A tryptophan in a surface loop, offering its broad indole ring to a partner, is the landmark of this site on a Rieske domain-containing protein from unclassified Gammaproteobacteria. Every structure and binding outcome here is a prediction, with no laboratory measurement behind it.

Target sequence: MLNKDTTNGFIHLCSIEEISDPGSKEFSWEGMSWPMSFFVVRSGYSVYGYLNSCPHAGHPLNLQKDDFLTNDYSLIQCQSHGARFKISNGLCVFGPCVGAVLQSIPLGEVNGKISVEISDLKKAFNALI

Starting minibinder, 87 residues: DFQDYLFPQLGLNKYLSDEDKRELKEIFKYLDLESKMEILKLLSEYAKQGDKKSLMEHFKKVRDAYKEYGPNVQKPVEELIEEFKSR

Structure prediction before any mutation:
Amino acid sequence: MLNKDTTNGFIHLCSIEEISDPGSKEFSWEGMSWPMSFFVVRSGYSVYGYLNSCPHAGHPLNLQKDDFLTNDYSLIQCQSHGARFKISNGLCVFGPCVGAVLQSIPLGEVNGKISVEISDLKKAFNALI
Amino acid sequence: DFQDYLFPQLGLNKYLSDEDKRELKEIFKYLDLESKMEILKLLSEYAKQGDKKSLMEHFKKVRDAYKEYGPNVQKPVEELIEEFKSR
């Protein structure tokens, strides 16, 4: 039973300084039966986390590592069919799934270091399946 | 719909009809994450092996448990998963 509590710990992702402003960065967690991908978007002093699953068809948003934003960095973009989402809340505002929402993940930030709780990753993934 | 991406990636489209997939999605509403992951892992392993008979046999047991227990299917499925692992 003690080991279950330690398996719900934190994953250190990166320092905020490693993400351009604005910018995005992709992460994987290997603690599931198959790989999970998620990403972080930085906008100013804020960071936002989302599962890498487009509401349109469920596939990953990006064709290239770390590439989740429009060229002007104003929106999150799915590169398959061009859906675009607000950075701050994941709401689709353009493309085939307007009104749908990216699955968010709460992030922790302490002294500029960004982390995610494993339990929050599990909750987000469970909401998709 | 993430499941529409996931199920083909696990090789399930070759074996499960659209109706079978809809049933699995419905059952998953009443299961915890661990049970959902164990079911998908098992079915994916049979899909990799090309073992349609085993895949369909196990899917049908989960479906039948849902038909019998409805929203209370969690515990029956946990028991099925344990039985599947002891084979």

That tryptophan is the target's Trp34, and the binder meets it with Leu6 from helix 1 and Met37 and Leu40 from helix 3. The binder's Phe2, Gln3, Leu33 and Lys36 gather around the end of the target chain, where a helix bearing Lys122, Phe125, Asn126 and Leu128 leads into Ile129. Binder Tyr5 lies along another target loop, at Gly58, His59 and Pro60. Each mutant is built on the working design, the best binder so far, and compared with it.

The first mutant carries D18E and Y30H, and is predicted to be neutral. Both positions lie in binder helix 2, and neither holds a lasting contact with the target before or after. A longer acid and a different ring seem tolerable there, and the working design stays as it is.

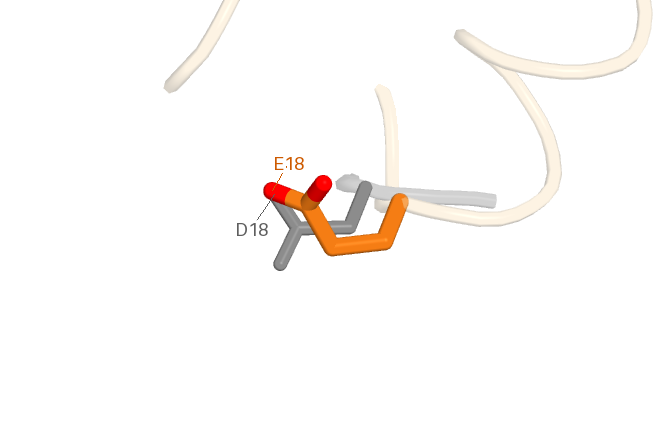
D18E, with the old side chain gray and the new one orange; target residues, blue in close-ups, are too distant to be drawn here. In every panel, a dashed line is a polar contact in that particular model; only those that persist from model to model count as bonds in the text.

With L33Q, K36H and K41R, all in helix 3, the binder is predicted to bind far more weakly. Leu33 normally nestles among the target's Lys122, Phe125, Asn126 and Ile129, while Lys36 hydrogen-bonds to Asn126 and Lys41 only grazes target Ser33. The mutant cannot be placed reliably, so its contacts are unknown. A polar amide may suit the leucine's niche poorly, and histidine lacks lysine's reach.

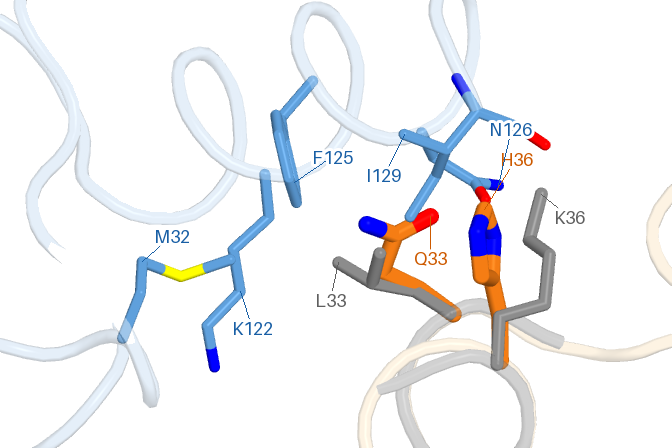
L33Q and K36H laid onto the earlier pose, with target Met32, Lys122, Phe125, Asn126 and Ile129.

The combination of F2L, Q3H and L33H is strongly disfavored by the calculation. In helix 1 of the working design, Phe2 rests against target Ser53, Phe125, Leu128 and Ile129, and Gln3 hydrogen-bonds to the Ile129 backbone. No trustworthy complex emerges. Changing Phe2 and Leu33 together plausibly strips nonpolar cover from target Phe125, though the blame cannot be divided.

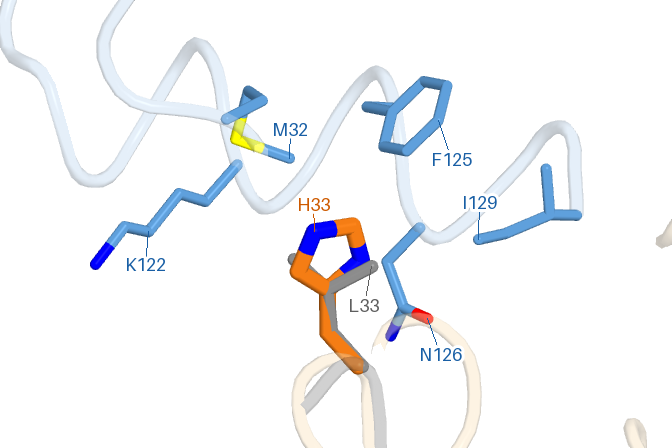
L33H superimposed on the earlier pose, among target Met32, Lys122, Phe125, Asn126 and Ile129.

F28Y with P76A is predicted to be deleterious. Binder residue 28, in helix 2, only brushes target Ile129 with or without the added hydroxyl, and residue 76, in helix 5, has no steady partner on the target. The contacts do not explain this loss.

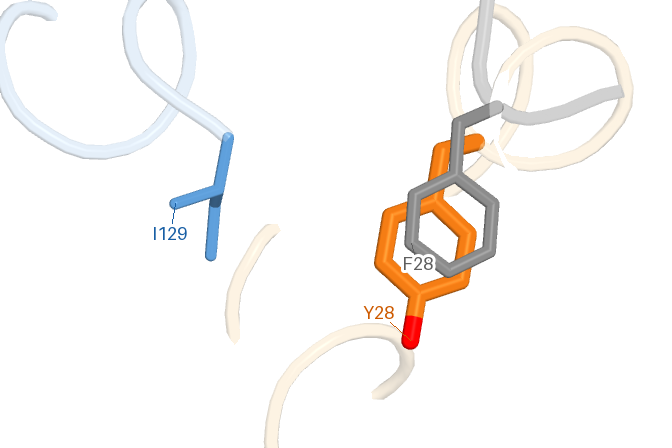
F28Y beside target Ile129.

Pairing L33H with K36V gives a mutant predicted to bind much more weakly, and its position on the target is uncertain. Valine's short hydrocarbon side chain cannot make the hydrogen bonds that Lys36 donates to target Asn126, and histidine puts a polar ring where leucine meets target Phe125 and Ile129. Either could account for the result.

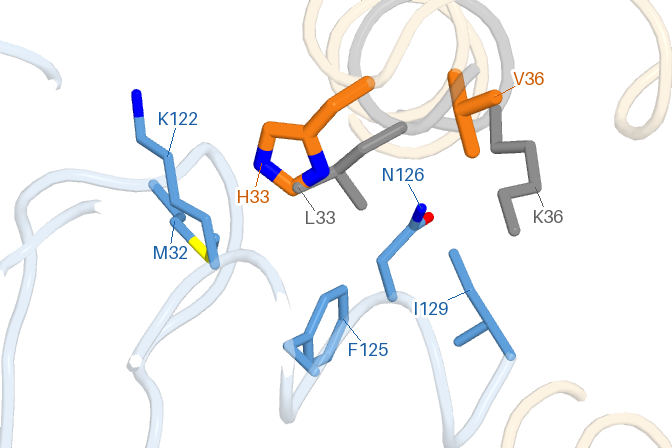
L33H and K36V with target Met32, Lys122, Phe125, Asn126 and Ile129.

With Q3M, F28Y and N72D, the binder is predicted to bind more tightly. Met3 gives up glutamine's hydrogen bond to the backbone of target Ile129 but still lies against that residue, and Tyr28 now settles against it too. Binder residue 72, in a loop, stays out of contact. A more nonpolar enclosure of the isoleucine is a reasonable inference, although F28Y also appears in an earlier loss and no substitution is isolated. All three enter the working design.

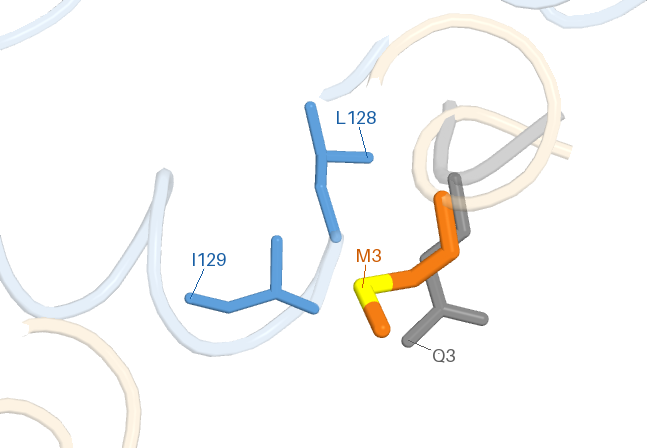
Q3M next to target Leu128 and Ile129.

The calculation heavily disfavors M3Y together with K36V. A rigid aromatic ring replaces the flexible methionine beside target Ile129, and valine again removes the amino group that bonds to target Asn126. No dependable pose is available to inspect, but a repeated large loss with K36V casts suspicion on removing the lysine.

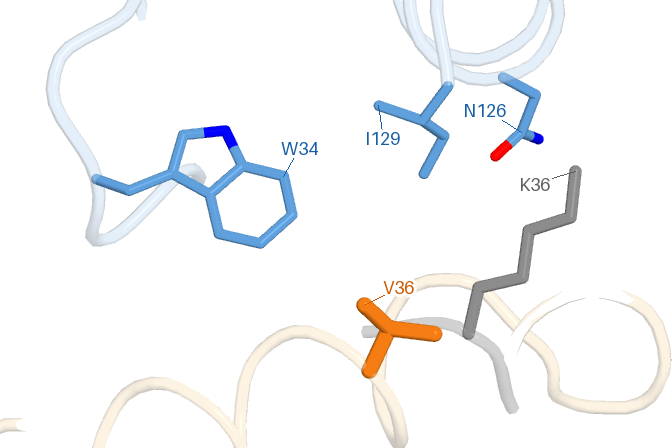
K36V with target Trp34, Asn126 and Ile129.

F2I and L10F, both in helix 1, leave predicted binding about the same. Ile2 keeps the contacts with target Phe125, Leu128 and Ile129 while losing Met36, and Phe10 meets target Trp34 as Leu10 does. Elsewhere, binder Gln9 reaches Trp34, while Leu40 lets go of it and Tyr28 leaves Ile129. These exchanges may balance out, and they suggest that position 2 need not be aromatic. Neither substitution is kept.

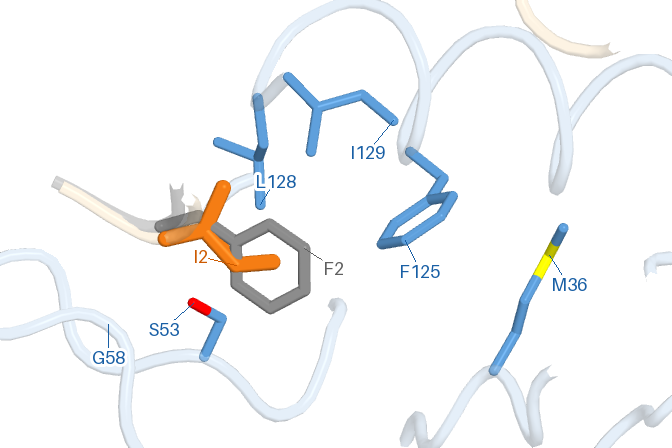
F2I among target Met36, Ser53, Gly58, Phe125, Leu128 and Ile129.

The mutant bearing M3Q and Y5F is predicted to bind far more weakly. Gln3 recovers its hydrogen bond to the backbone of target Ile129 but lacks methionine's close fit against that residue. Phe5 still follows target Gly58, His59 and Pro60, and binder Leu33 gains target Met32. Nonpolar contact with Ile129 may be worth more than the hydrogen bond, though the missing tyrosine hydroxyl could also matter.

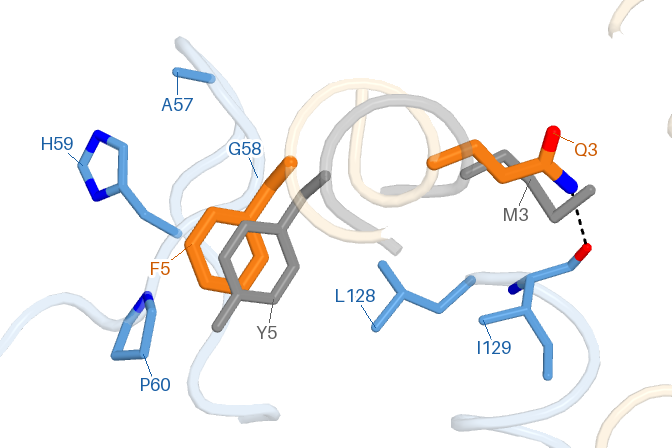
Y5F and M3Q with target Ala57, Gly58, His59, Pro60, Leu128 and Ile129.

Together, D1L, L33A and K36R are predicted to be severely deleterious. The binder shifts on the target, with Leu1, at the start of its chain, touching target Ala57 and Met37 leaving target Trp34. Of leucine's target partners, little Ala33 retains only Asn126. Arg36 leans on target Ile129 without bonding to Asn126, which suggests that positive charge alone does not reproduce what lysine does.

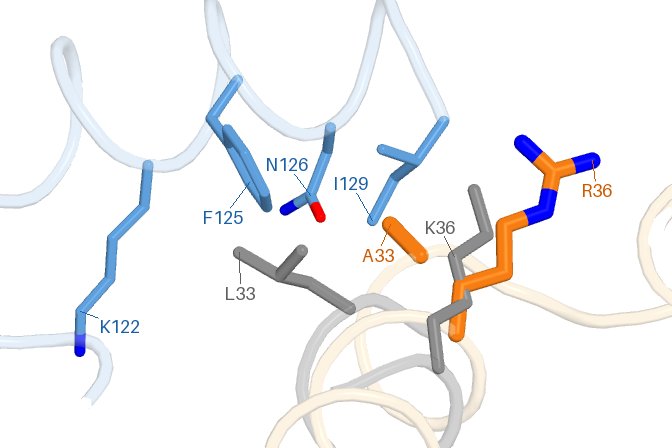
L33A and K36R facing target Lys122, Phe125, Asn126 and Ile129.

F2H, D32G and L40W make a mutant that the calculation strongly disfavors. His2 forms hydrogen bonds to target Ser53 and the Gly58 backbone but abandons Phe125 and Ile129, and binder Met37 also loses Phe125. Trp40 still meets target Trp34, and binder loop residue 32 still skims target Asn126. The new polar bonds may be poor payment for lost nonpolar burial, with glycine's flexibility and tryptophan's bulk as other possible costs.

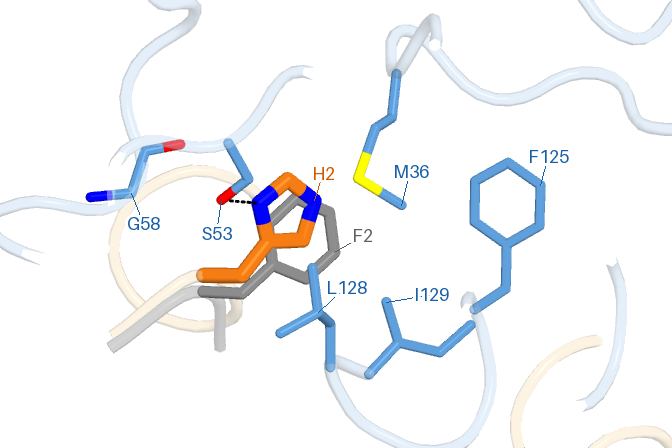
F2H among target Met36, Ser53, Gly58, Phe125, Leu128 and Ile129.

When M3Q comes with E82V and K85E, the binder is predicted to bind much more weakly. The helix 5 positions, 82 and 85, have no lasting target contact in either form. Gln3 both touches target Ile129 and bonds to its backbone, while binder Phe2 loses target Met36, and Leu33 and Lys41 gain target Met32 and Ser33, respectively. Another loss with M3Q supports a preference for methionine, but effects on the binder's own helix cannot be excluded.

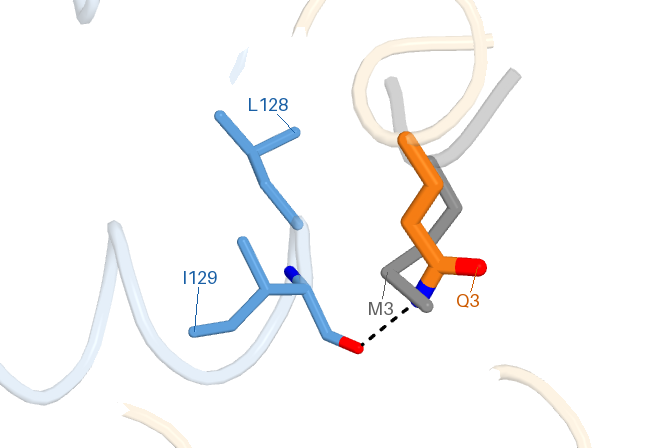
M3Q next to target Leu128 and Ile129.

The set L6Q, L10F and K36Q is predicted to be highly deleterious, and yields no reliable bound arrangement. Leu6 and Leu10 ordinarily lie against target Trp34. Since L10F is tolerated in an earlier mutant, the glutamines are likelier causes: one brings a polar group to the indole, and the other replaces the amine beside target Asn126 with a shorter, neutral side chain.

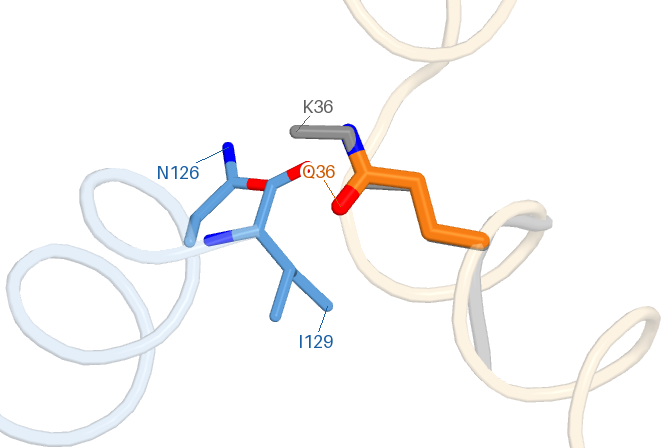
K36Q laid onto the earlier pose, with target Asn126 and Ile129.

A mutant with D32S, E38D and L40V is predicted to bind far more weakly. Ser32 loses a glancing contact with target Asn126, residue 38 in helix 3 has no steady target partner, and Val40 still reaches target Trp34. Binder Met37 slips off target Phe125. These changes look small for so large a loss; valine and aspartate are poorer helix formers than the residues they replace, so helix 3 itself may suffer.

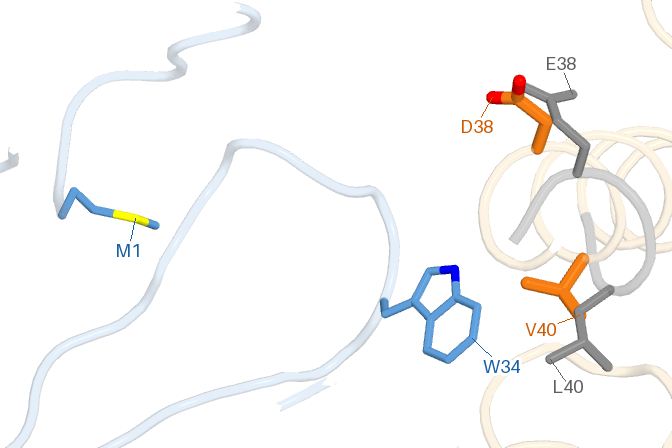
L40V and E38D with target Met1 and Trp34.

D1S, D32E and K36F are sharply disfavored by the calculation. Ser1 remains at the fringe, near target Ala57 and Gly58, and Glu32 makes no lasting contact. Phe36 keeps none of lysine's interactions, and binder Leu33 loses target Lys122 and Ile129 while gaining Met32. Binder Tyr28 picks up a hydrogen bond to target Asn126, apparently too little to restore the hold on that helix.

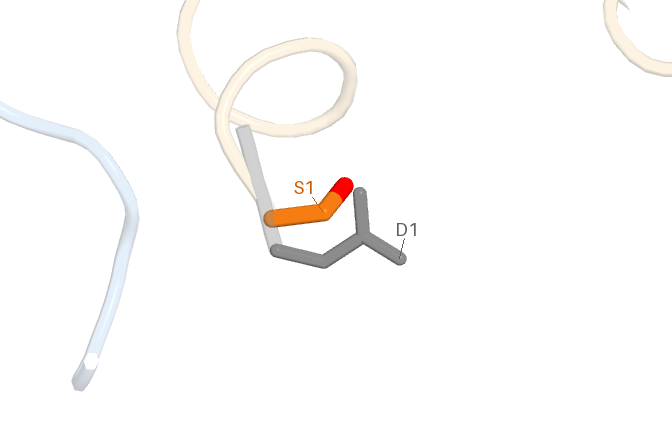
D1S, with no target residue near enough to be drawn.

Combining D1Q, L40E and K85R is predicted to be strongly deleterious, and the mutant finds no convincing placement. In the working design, Asp1 is peripheral and Lys85 is off the interface, whereas Leu40 sits against target Trp34. The cost of burying a carboxylate beside the indole makes L40E the leading suspect, though it is not tested alone.

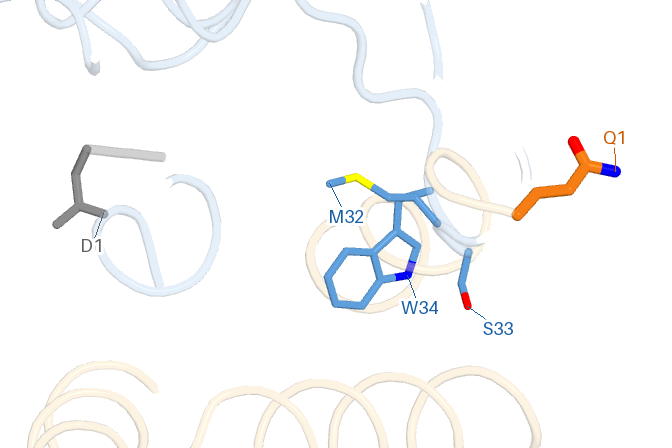
D1Q superimposed on the earlier pose, with target Met32, Ser33 and Trp34.

Pairing D32E with M37I gives a mutant predicted to bind more tightly. Ile37 retains target Trp34 and Phe125 and trades polar Ser33 for Met32, which the binder's Leu33 and Glu34 now also touch. Glu32 drops the faint contact with target Asn126, and Phe2 exchanges target Met36 for Ser53. Branched isoleucine may help form a snugger nonpolar cluster around Met32, although D32E could contribute indirectly. Both substitutions are carried forward.

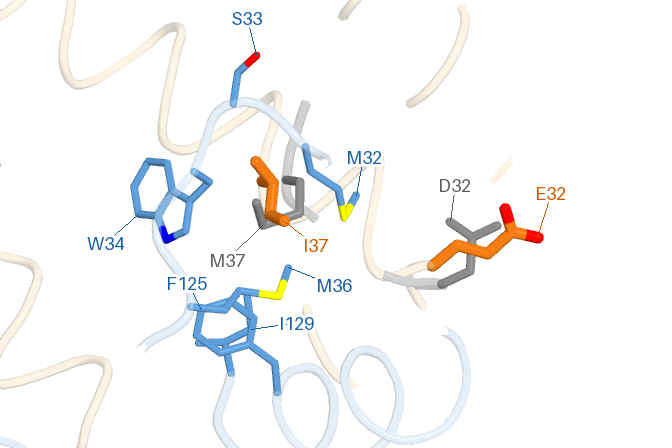
M37I and D32E with target Met32, Ser33, Trp34, Met36, Phe125 and Ile129.

This working design is the best overall. It differs from the start by Q3M, F28Y, D32E, M37I and N72D, is predicted to bind far more tightly, and has a confidently modelled interface.

Final sequence: DFMDYLFPQLGLNKYLSDEDKRELKEIYKYLELESKIEILKLLSEYAKQGDKKSLMEHFKKVRDAYKEYGPDVQKPVEELIEEFKSR

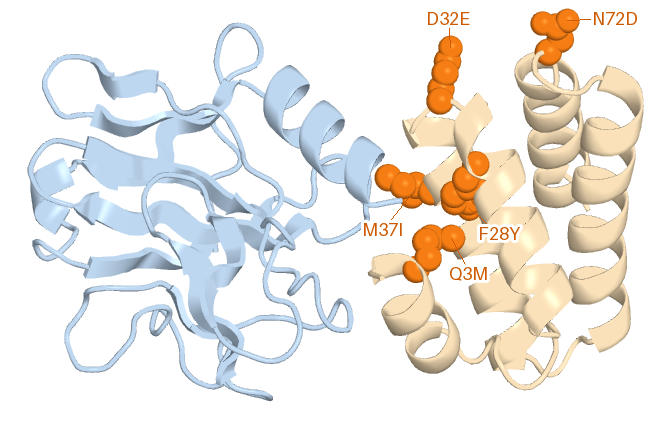
The whole final complex, with the target pale blue, the binder pale orange and the side chains that differ from the start as orange spheres.

The predictions favor a binder that wraps the target's Phe125 and Ile129 in largely nonpolar side chains: leucine at 33, phenylalanine or perhaps isoleucine at 2, and methionine at 3, with Tyr28 alongside. They also favor lysine at 36, which in the final model hydrogen-bonds to the side chain of target Asn126 and the backbones of Asn126 and Ile129. Around target Trp34, the preferred surface is again hydrophobic, made of Leu6, Leu10, Ile37 and Leu40 and joined by Lys41. At the edges, binder Tyr5 covers the target loop from Gly58 to Pro60, and binder Glu34 forms a salt bridge with target Lys122.

The predictions argue against replacing the binder's Leu33, Lys36 or Leu40. Every mutant that does so fares far worse, even with a similar side chain, although each carries other substitutions too. They likewise discourage polar residues at binder positions 2 and 6, and a return to glutamine at 3: on this target, a hydrogen bond gained at the expense of nonpolar contact appears to be a poor trade.